The target was the protein component of ribonuclease P, possibly a single domain of it, from an unclassified member of the Elusimicrobiota. The site combined a helical surface, neighbouring strands and a loop, with aromatic side chains lying among charged ones. The binder was a nanobody, numbered here sequentially along its chain. All structures and binding effects below were computed, and only experiments could confirm them.

Target sequence: MKKFSFPGSARLRGRKIFEFVFDKGTKVSTRDLVMWFCLPGSETAADTRPASRGSGGRTAEMGLVVSKKTGGAVRRNRLKRLMREAFRLSKAALTDGTRIIVYPKAGCGIKNLSDARNAMNAVWARAKIKKC

Starting nanobody: QVQLVESGGGLVQAGDSLRLSCAASGRTSGILAMGWFRQAPGKERERVASIDSIEDTTDYADSVKGRFTISRDNAKRTLYLQMNTLKPEDTAVYYCAAKTFLGDLYWGQGTQVTVSS

Predicted complex (target, then binder):
């Protein structure tokens, strides 16, 4: 454990949740995205603590990792905004309690919100994690 | 939280081959890229070869291109460097490195390769 963490518990707890999903989650890849995911109930109590937002039934959560290989700061910030908005609009399709980490590939062609939503839907379909 | 252990170094003659191995342990599923670096006495550490975990893109320093091959075995969580046609100027300590998706950089302790004429 690093000796120093961000203010408050969110940064340190966020890192541990990212580490858990990377370690125990399932990895899936499409043309534009790589995703790791954990379905609800796949986590053990020893590896993570429940989010402070309550136990089961909470909506899906996404972590987002945008590499410098995707472009400069302006491009990366725009890509972050597009992906977060796409997730906000689409996350109801995922089972409550699902946690995902999404990594846009260096050569991804995501230019607008429609592209971001299509890319997410594609990787979610490949992973078979949408509600029936 | 990633540990890297190199092996396979030794003393060889010019023209010989060696295969270096790097065993990765700990939380390895978050590794974005791995690579081999080397440092000769009195010189800066230099990148020899790298491979990413997403697109399997390899990259080589010009001085080793065509002679060295980086590869990995995901099932064994092991990175390899096949070094063919070794030259005395390849003499160095060879280090395995791993970069995670969260930006952490991990190094092994190194393995010595000595190439005599």

In the starting model, the binder's Phe101 and Leu102 in CDR3 lay against the target's aromatic residues, and its Asp104 formed a salt bridge with target Arg15. Leu32 in CDR1 met target Tyr103, and Ile54 in CDR2 met target Val34 and Lys105. The binder's Gln1 and Ser29 hydrogen-bonded to target Glu19 and the Phe22 backbone, respectively. Each step made one replacement in the best design so far and was compared with that design.

The Phe101Ile variant of the binder was predicted to keep its affinity. In CDR3, the phenylalanine had rested against target Phe22, Trp36 and Tyr103, whereas isoleucine met Phe18, Phe22 and Val65. The binder's Ile54 picked up Trp36, its Leu102 lost Phe22, and its Arg27 came near the like-charged target Arg15. One set of hydrophobic contacts seemed to substitute for another, suggesting that an aromatic ring was not essential. Phe101 stayed.

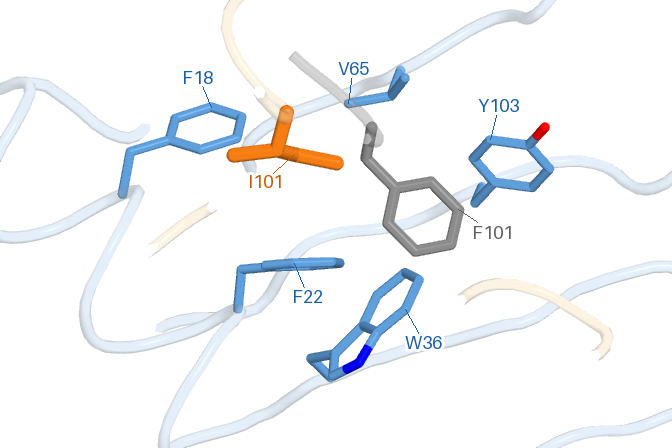
Phe101Ile, with the old side chain in gray, the new one in orange, and target Phe18, Phe22, Trp36, Val65 and Tyr103 in blue. Here and below, any dashes link polar atoms that lie close in one sampled model; only those that persist from model to model count as bonds in the text.

The short version for Phe101Val: likely worse binding. With valine in place of the ring that had touched target Phe22, Trp36 and Tyr103, the binder could not be placed with confidence. Valine is one carbon shorter than the tolerated isoleucine, so it may have been too small to fill this hydrophobic patch. It was not kept.

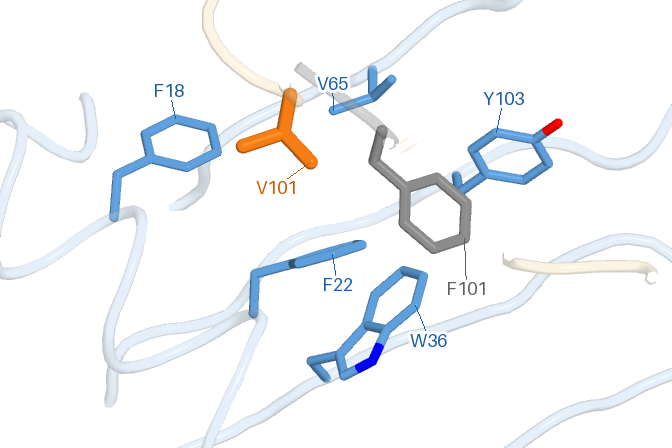
Phe101Val with target Phe18, Phe22, Trp36, Val65 and Tyr103.

Gly30Asp was tried next, and binding to the target dropped, per the model. This CDR1 glycine had only grazed target Phe22, and the variant gave no reliable pose. A carboxylate beside an aromatic ring and near the target's acidic Glu19 and Asp23 could have been unfavorable, or the loop may have needed glycine's flexibility. Gly30 remained.

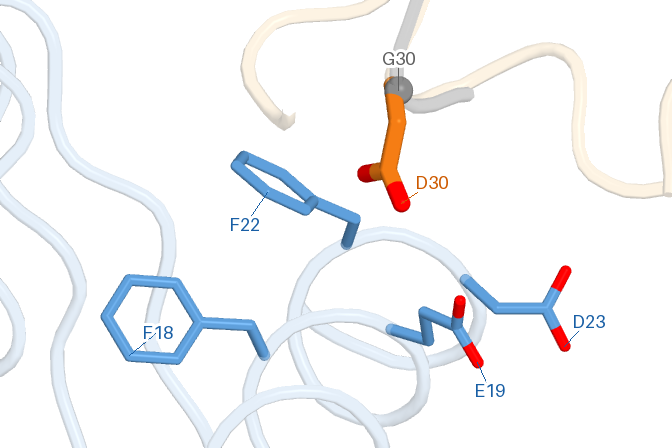
Gly30Asp, laid onto the earlier design's pose, with target Phe18, Glu19, Phe22 and Asp23.

With Asp104Glu, predicted affinity was raised relative to the best design so far. Both acids at this CDR3 position formed a salt bridge with target Arg15, but the pose shifted. The binder's Ser29 gained contact with Glu19 and its Leu32 with Phe22, while its Arg27 approached Arg15. Its Phe101 left Trp36 and Tyr103, and its Leu102 left Phe18. The longer glutamate plausibly let the binder settle differently without giving up the charge pair. The replacement was carried forward.

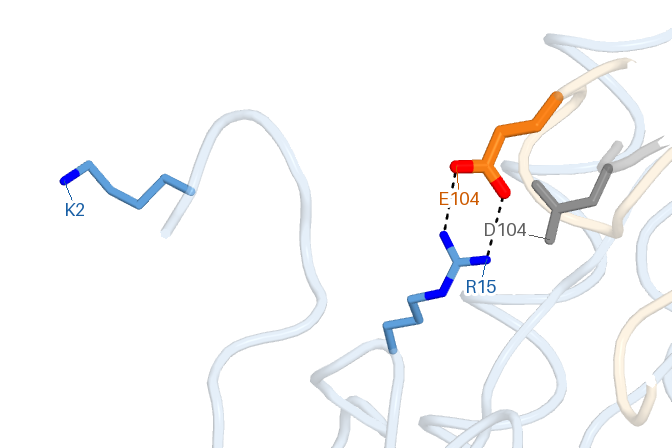
Asp104Glu with target Lys2 and Arg15.

The Gly30Glu variant was predicted to lose a great deal of affinity. Where glycine had brushed target Phe22, glutamate left the complex without a dependable pose. Both acids had now fared poorly here, which suggested little tolerance for negative charge, for added bulk, or for the loss of glycine's backbone freedom. The two variants could not separate these explanations, and Gly30 was retained.

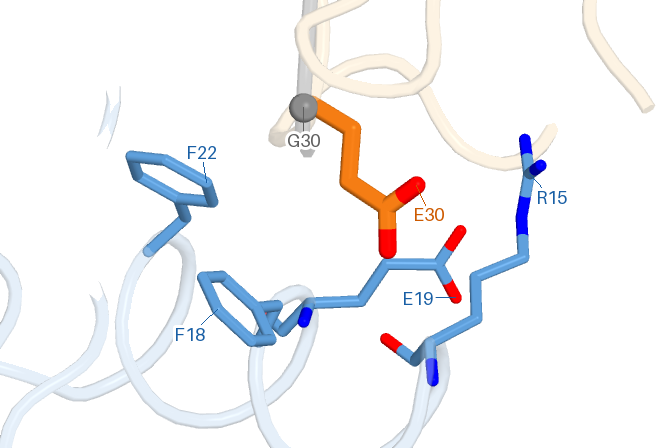
Gly30Glu, laid onto the earlier design's pose, with target Arg15, Phe18, Glu19 and Phe22.

For Leu102Tyr, the short version was likely much worse binding. The CDR3 leucine had leaned against target Arg15, whose side chain offers a nonpolar stretch below its charged tip. No trustworthy pose emerged with tyrosine. Its rigid ring and hydroxyl may have fitted poorly beside the arginine that also held the binder's Glu104. Leucine stayed.

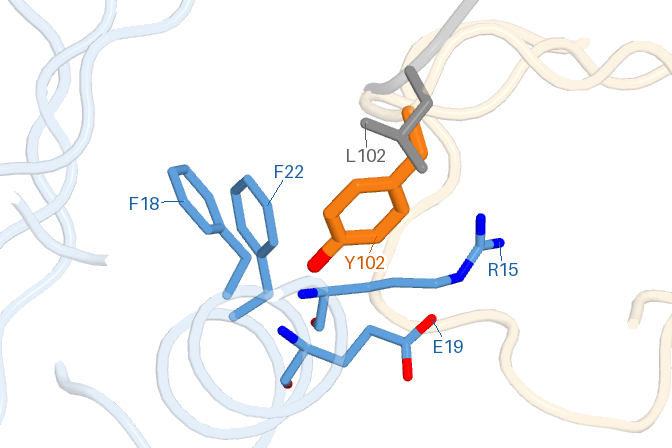
Leu102Tyr, laid onto the earlier design's pose, with target Arg15, Phe18, Glu19 and Phe22.

Glu55Asp was tried, and modelled binding held steady. In CDR2, glutamate had lain along target Lys105, while the shorter aspartate only skimmed Ala106. The binder's Leu32 also lost its contact with Phe22. These losses apparently cost little, so the exact length of this acid did not seem critical. Glu55 was left in place.

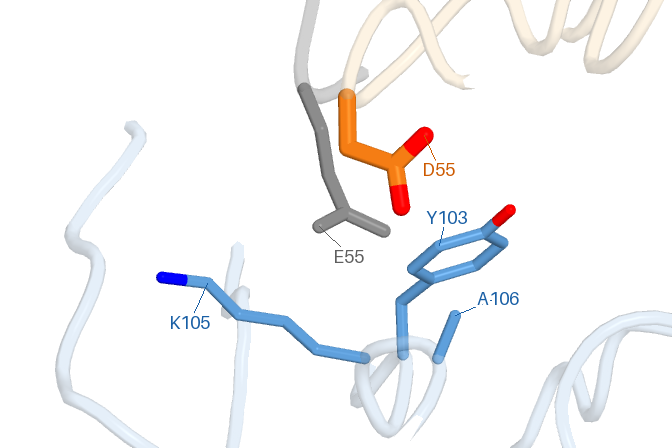
Glu55Asp with target Tyr103, Lys105 and Ala106.

With Thr57Val, computed affinity was neither raised nor lowered. This CDR2 threonine had been in marginal contact with target Lys69, and valine made no consistent contact with the target. Exchanging a hydroxyl for a methyl group probably mattered little at the rim of the interface. The design kept Thr57.

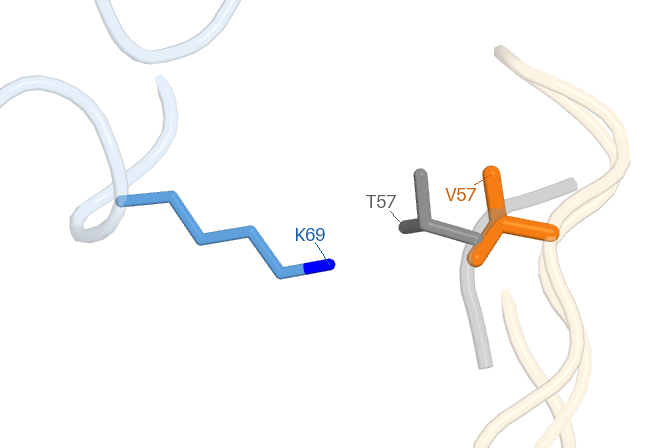
Thr57Val with target Lys69.

The Asp52Tyr variant lost much of its predicted affinity. The CDR2 aspartate had formed a salt bridge with target Lys69, and with tyrosine the binder found no convincing placement. The replacement removed the charge and added a large ring at once, and either could have been responsible. It was discarded.

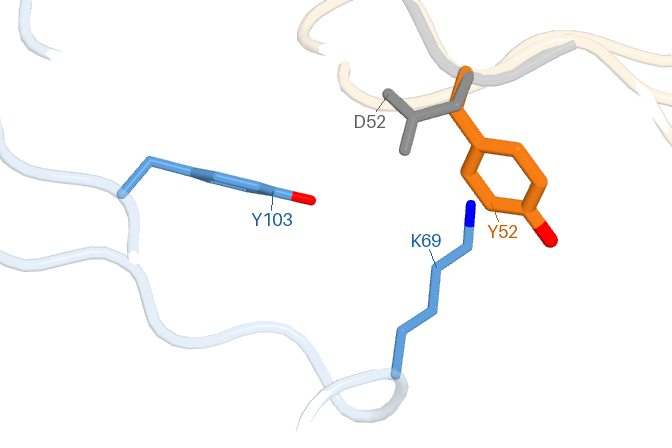
Asp52Tyr, laid onto the earlier design's pose, with target Lys69 and Tyr103.

In short, Asp52Glu gave likely worse binding. Glutamate kept the negative charge, yet it only brushed target Lys69 and Tyr103 and did not reproduce the salt bridge. The binder's Ile54 also lost its backbone hydrogen bond to target Lys27. Charge alone was apparently not enough, and the extra methylene that had helped at position 104 seemed to misplace the carboxylate here. Asp52 stayed.

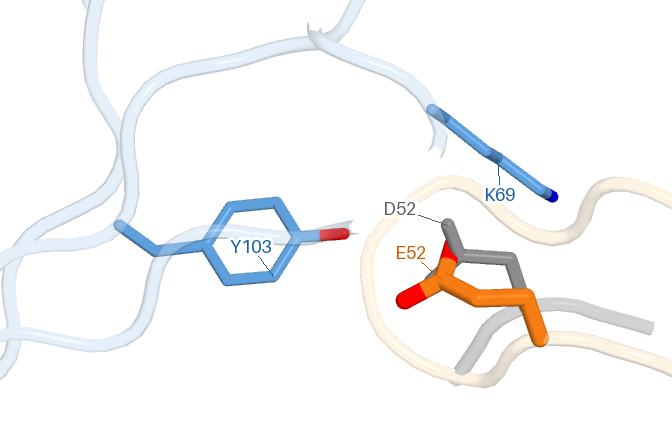
Asp52Glu with target Lys69 and Tyr103.

When Asp52Gln was tried, binding fell, per the model. Glutamine traded the salt bridge with target Lys69 for a hydrogen bond to target Tyr103. A neutral polar contact appeared to be poor compensation for a well-placed charge pair, and the aspartate was again retained.

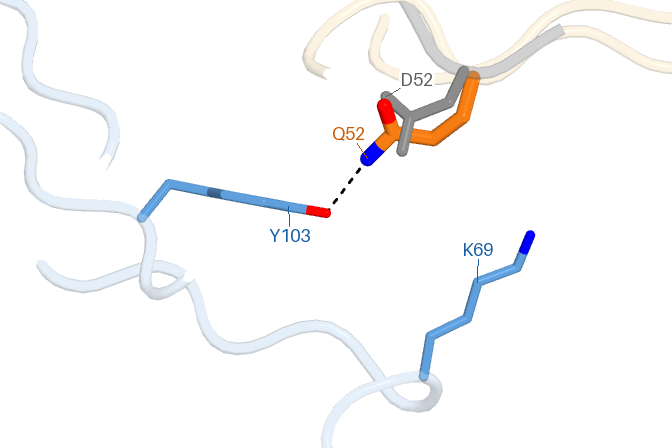
Asp52Gln with target Lys69 and Tyr103.

Ile54Val raised predicted affinity relative to the best design so far. Both residues at this CDR2 position made a backbone hydrogen bond to target Lys27 and nestled against Val34, Trp36 and Tyr103. The one new contact was between the binder's Leu32 and target Tyr103. Valine's smaller branched side chain may have preserved the hydrophobic fit while letting CDR1 sit closer. Val54 was carried forward.

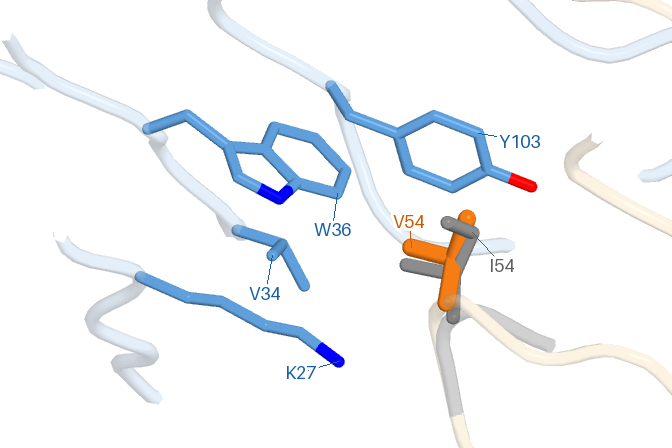
Ile54Val with target Lys27, Val34, Trp36 and Tyr103.

The Ser53Glu variant was predicted to gain affinity. Serine and glutamate at this CDR2 position both hydrogen-bonded to target Lys27 through the backbone, and the new side chain added no direct contact. Elsewhere, the binder's Ser29 gained a hydrogen bond to target Asp23, and its Arg27 stopped pressing against target Arg15. The local contacts did not explain the gain, though extra negative charge may have suited this lysine- and arginine-rich target. Glu53 was adopted.

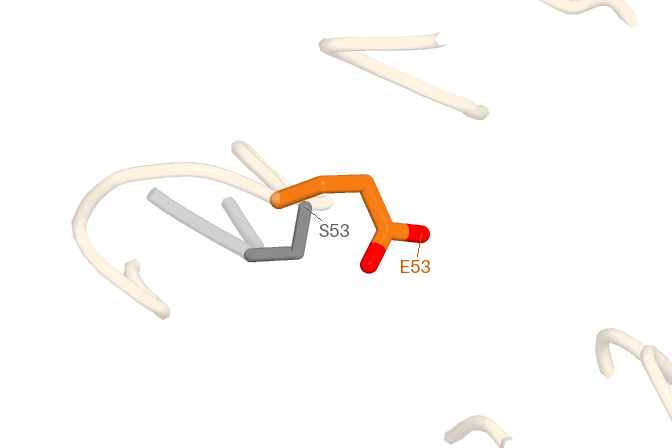
Ser53Glu, with no target residue close enough to be drawn.

The short version for Leu102Trp: likely worse binding. Tryptophan kept leucine's contact with target Arg15 and also reached Phe18, but the binder's neighbouring Phe101 lost Arg15 and met Glu19 instead. The large ring may have displaced that neighbour. Both aromatics tried here seemed less suitable than leucine, although size alone did not explain why tyrosine had the larger predicted cost. Leu102 remained.

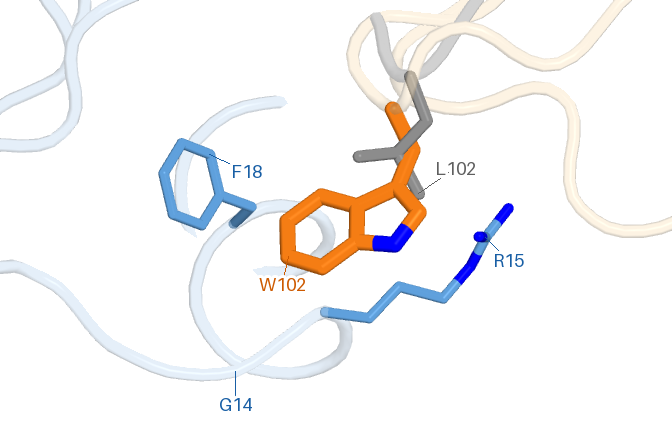
Leu102Trp with target Gly14, Arg15 and Phe18.

Asp52Leu was tried, and modelled binding dropped. Leucine gave up the salt bridge and made only glancing contact with target Lys69 and Tyr103. The binder's Glu55 gained a hydrogen bond to Tyr103, its Arg27 returned to Arg15, and its Phe101 lost Arg15. Like the other replacements at this position, leucine pointed to a need for both aspartate's charge and its short reach. It was not kept.

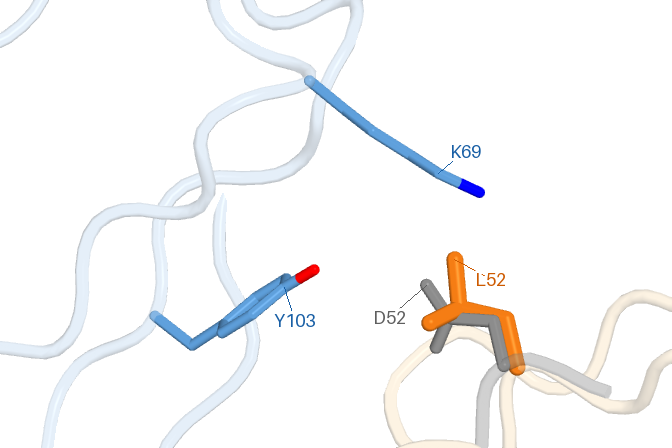
Asp52Leu with target Lys69 and Tyr103.

With Leu32Gln, predicted affinity was sharply lowered. The CDR1 leucine had spanned target Phe22 and Tyr103, whereas glutamine scarcely reached Ser67 and Tyr103. The binder's Val54 lost its backbone bond to Lys27, and its Ser29 lost Glu19. Its Arg27 moved away from Arg15 and lay against Glu19, and its Phe101 regained Trp36 and Tyr103, but these changes did not compensate. A polar amide was probably a poor match for the space between two aromatic rings, and Leu32 stayed.

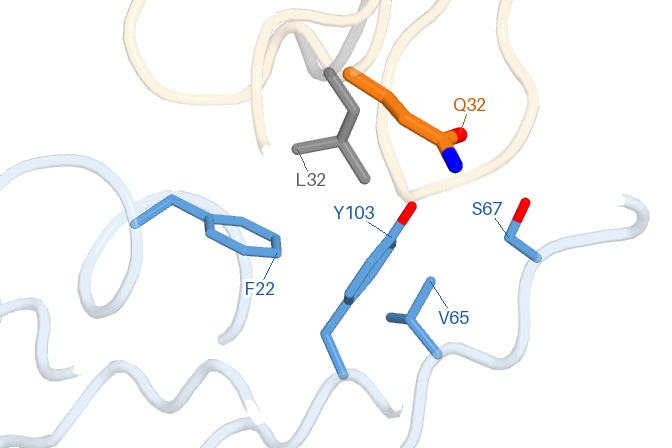
Leu32Gln with target Phe22, Val65, Ser67 and Tyr103.

The best design overall carried Ser53Glu + Ile54Val + Asp104Glu. It was predicted to bind far better than the starting nanobody, and its interface was modelled with confidence.

Final nanobody: QVQLVESGGGLVQAGDSLRLSCAASGRTSGILAMGWFRQAPGKERERVASIDEVEDTTDYADSVKGRFTISRDNAKRTLYLQMNTLKPEDTAVYYCAAKTFLGELYWGQGTQVTVSS

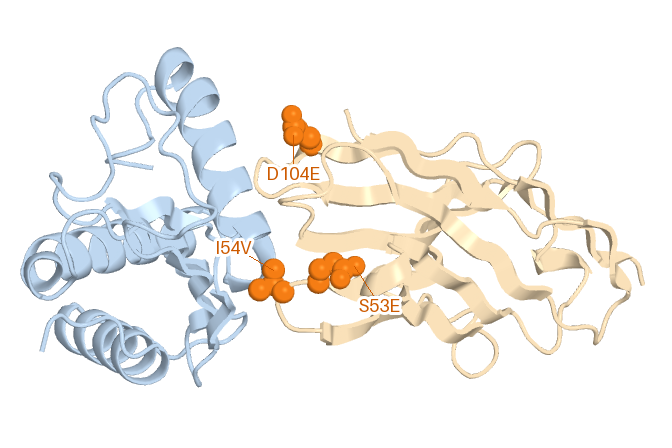
The whole final complex, with the target in pale blue, the binder in pale orange, and the side chains that differ from the start as orange spheres.

Taken together, the predictions favored a hydrophobic centre flanked by precisely placed acids. The centre comprised the binder's Leu32 against target Phe22 and Tyr103, Val54 against Val34, Trp36 and Tyr103, Phe101 against Arg15, Phe18 and Phe22, and Leu102 against Arg15. Position 54 did better with valine than isoleucine, while position 101 appeared to need a larger nonpolar side chain, either phenylalanine or isoleucine. Each acid had its own preferred length: aspartate at 52 for target Lys69, and glutamate at 104 for target Arg15. Glutamate was also favored at 53, where it and Val54 held target Lys27 through backbone hydrogen bonds. Positions 55 and 57 tolerated the conservative replacements tried. The predictions argued against acids in place of Gly30, a polar residue such as glutamine at 32, valine at 101, aromatic rings at 102, and any replacement at 52 that gave up the salt bridge.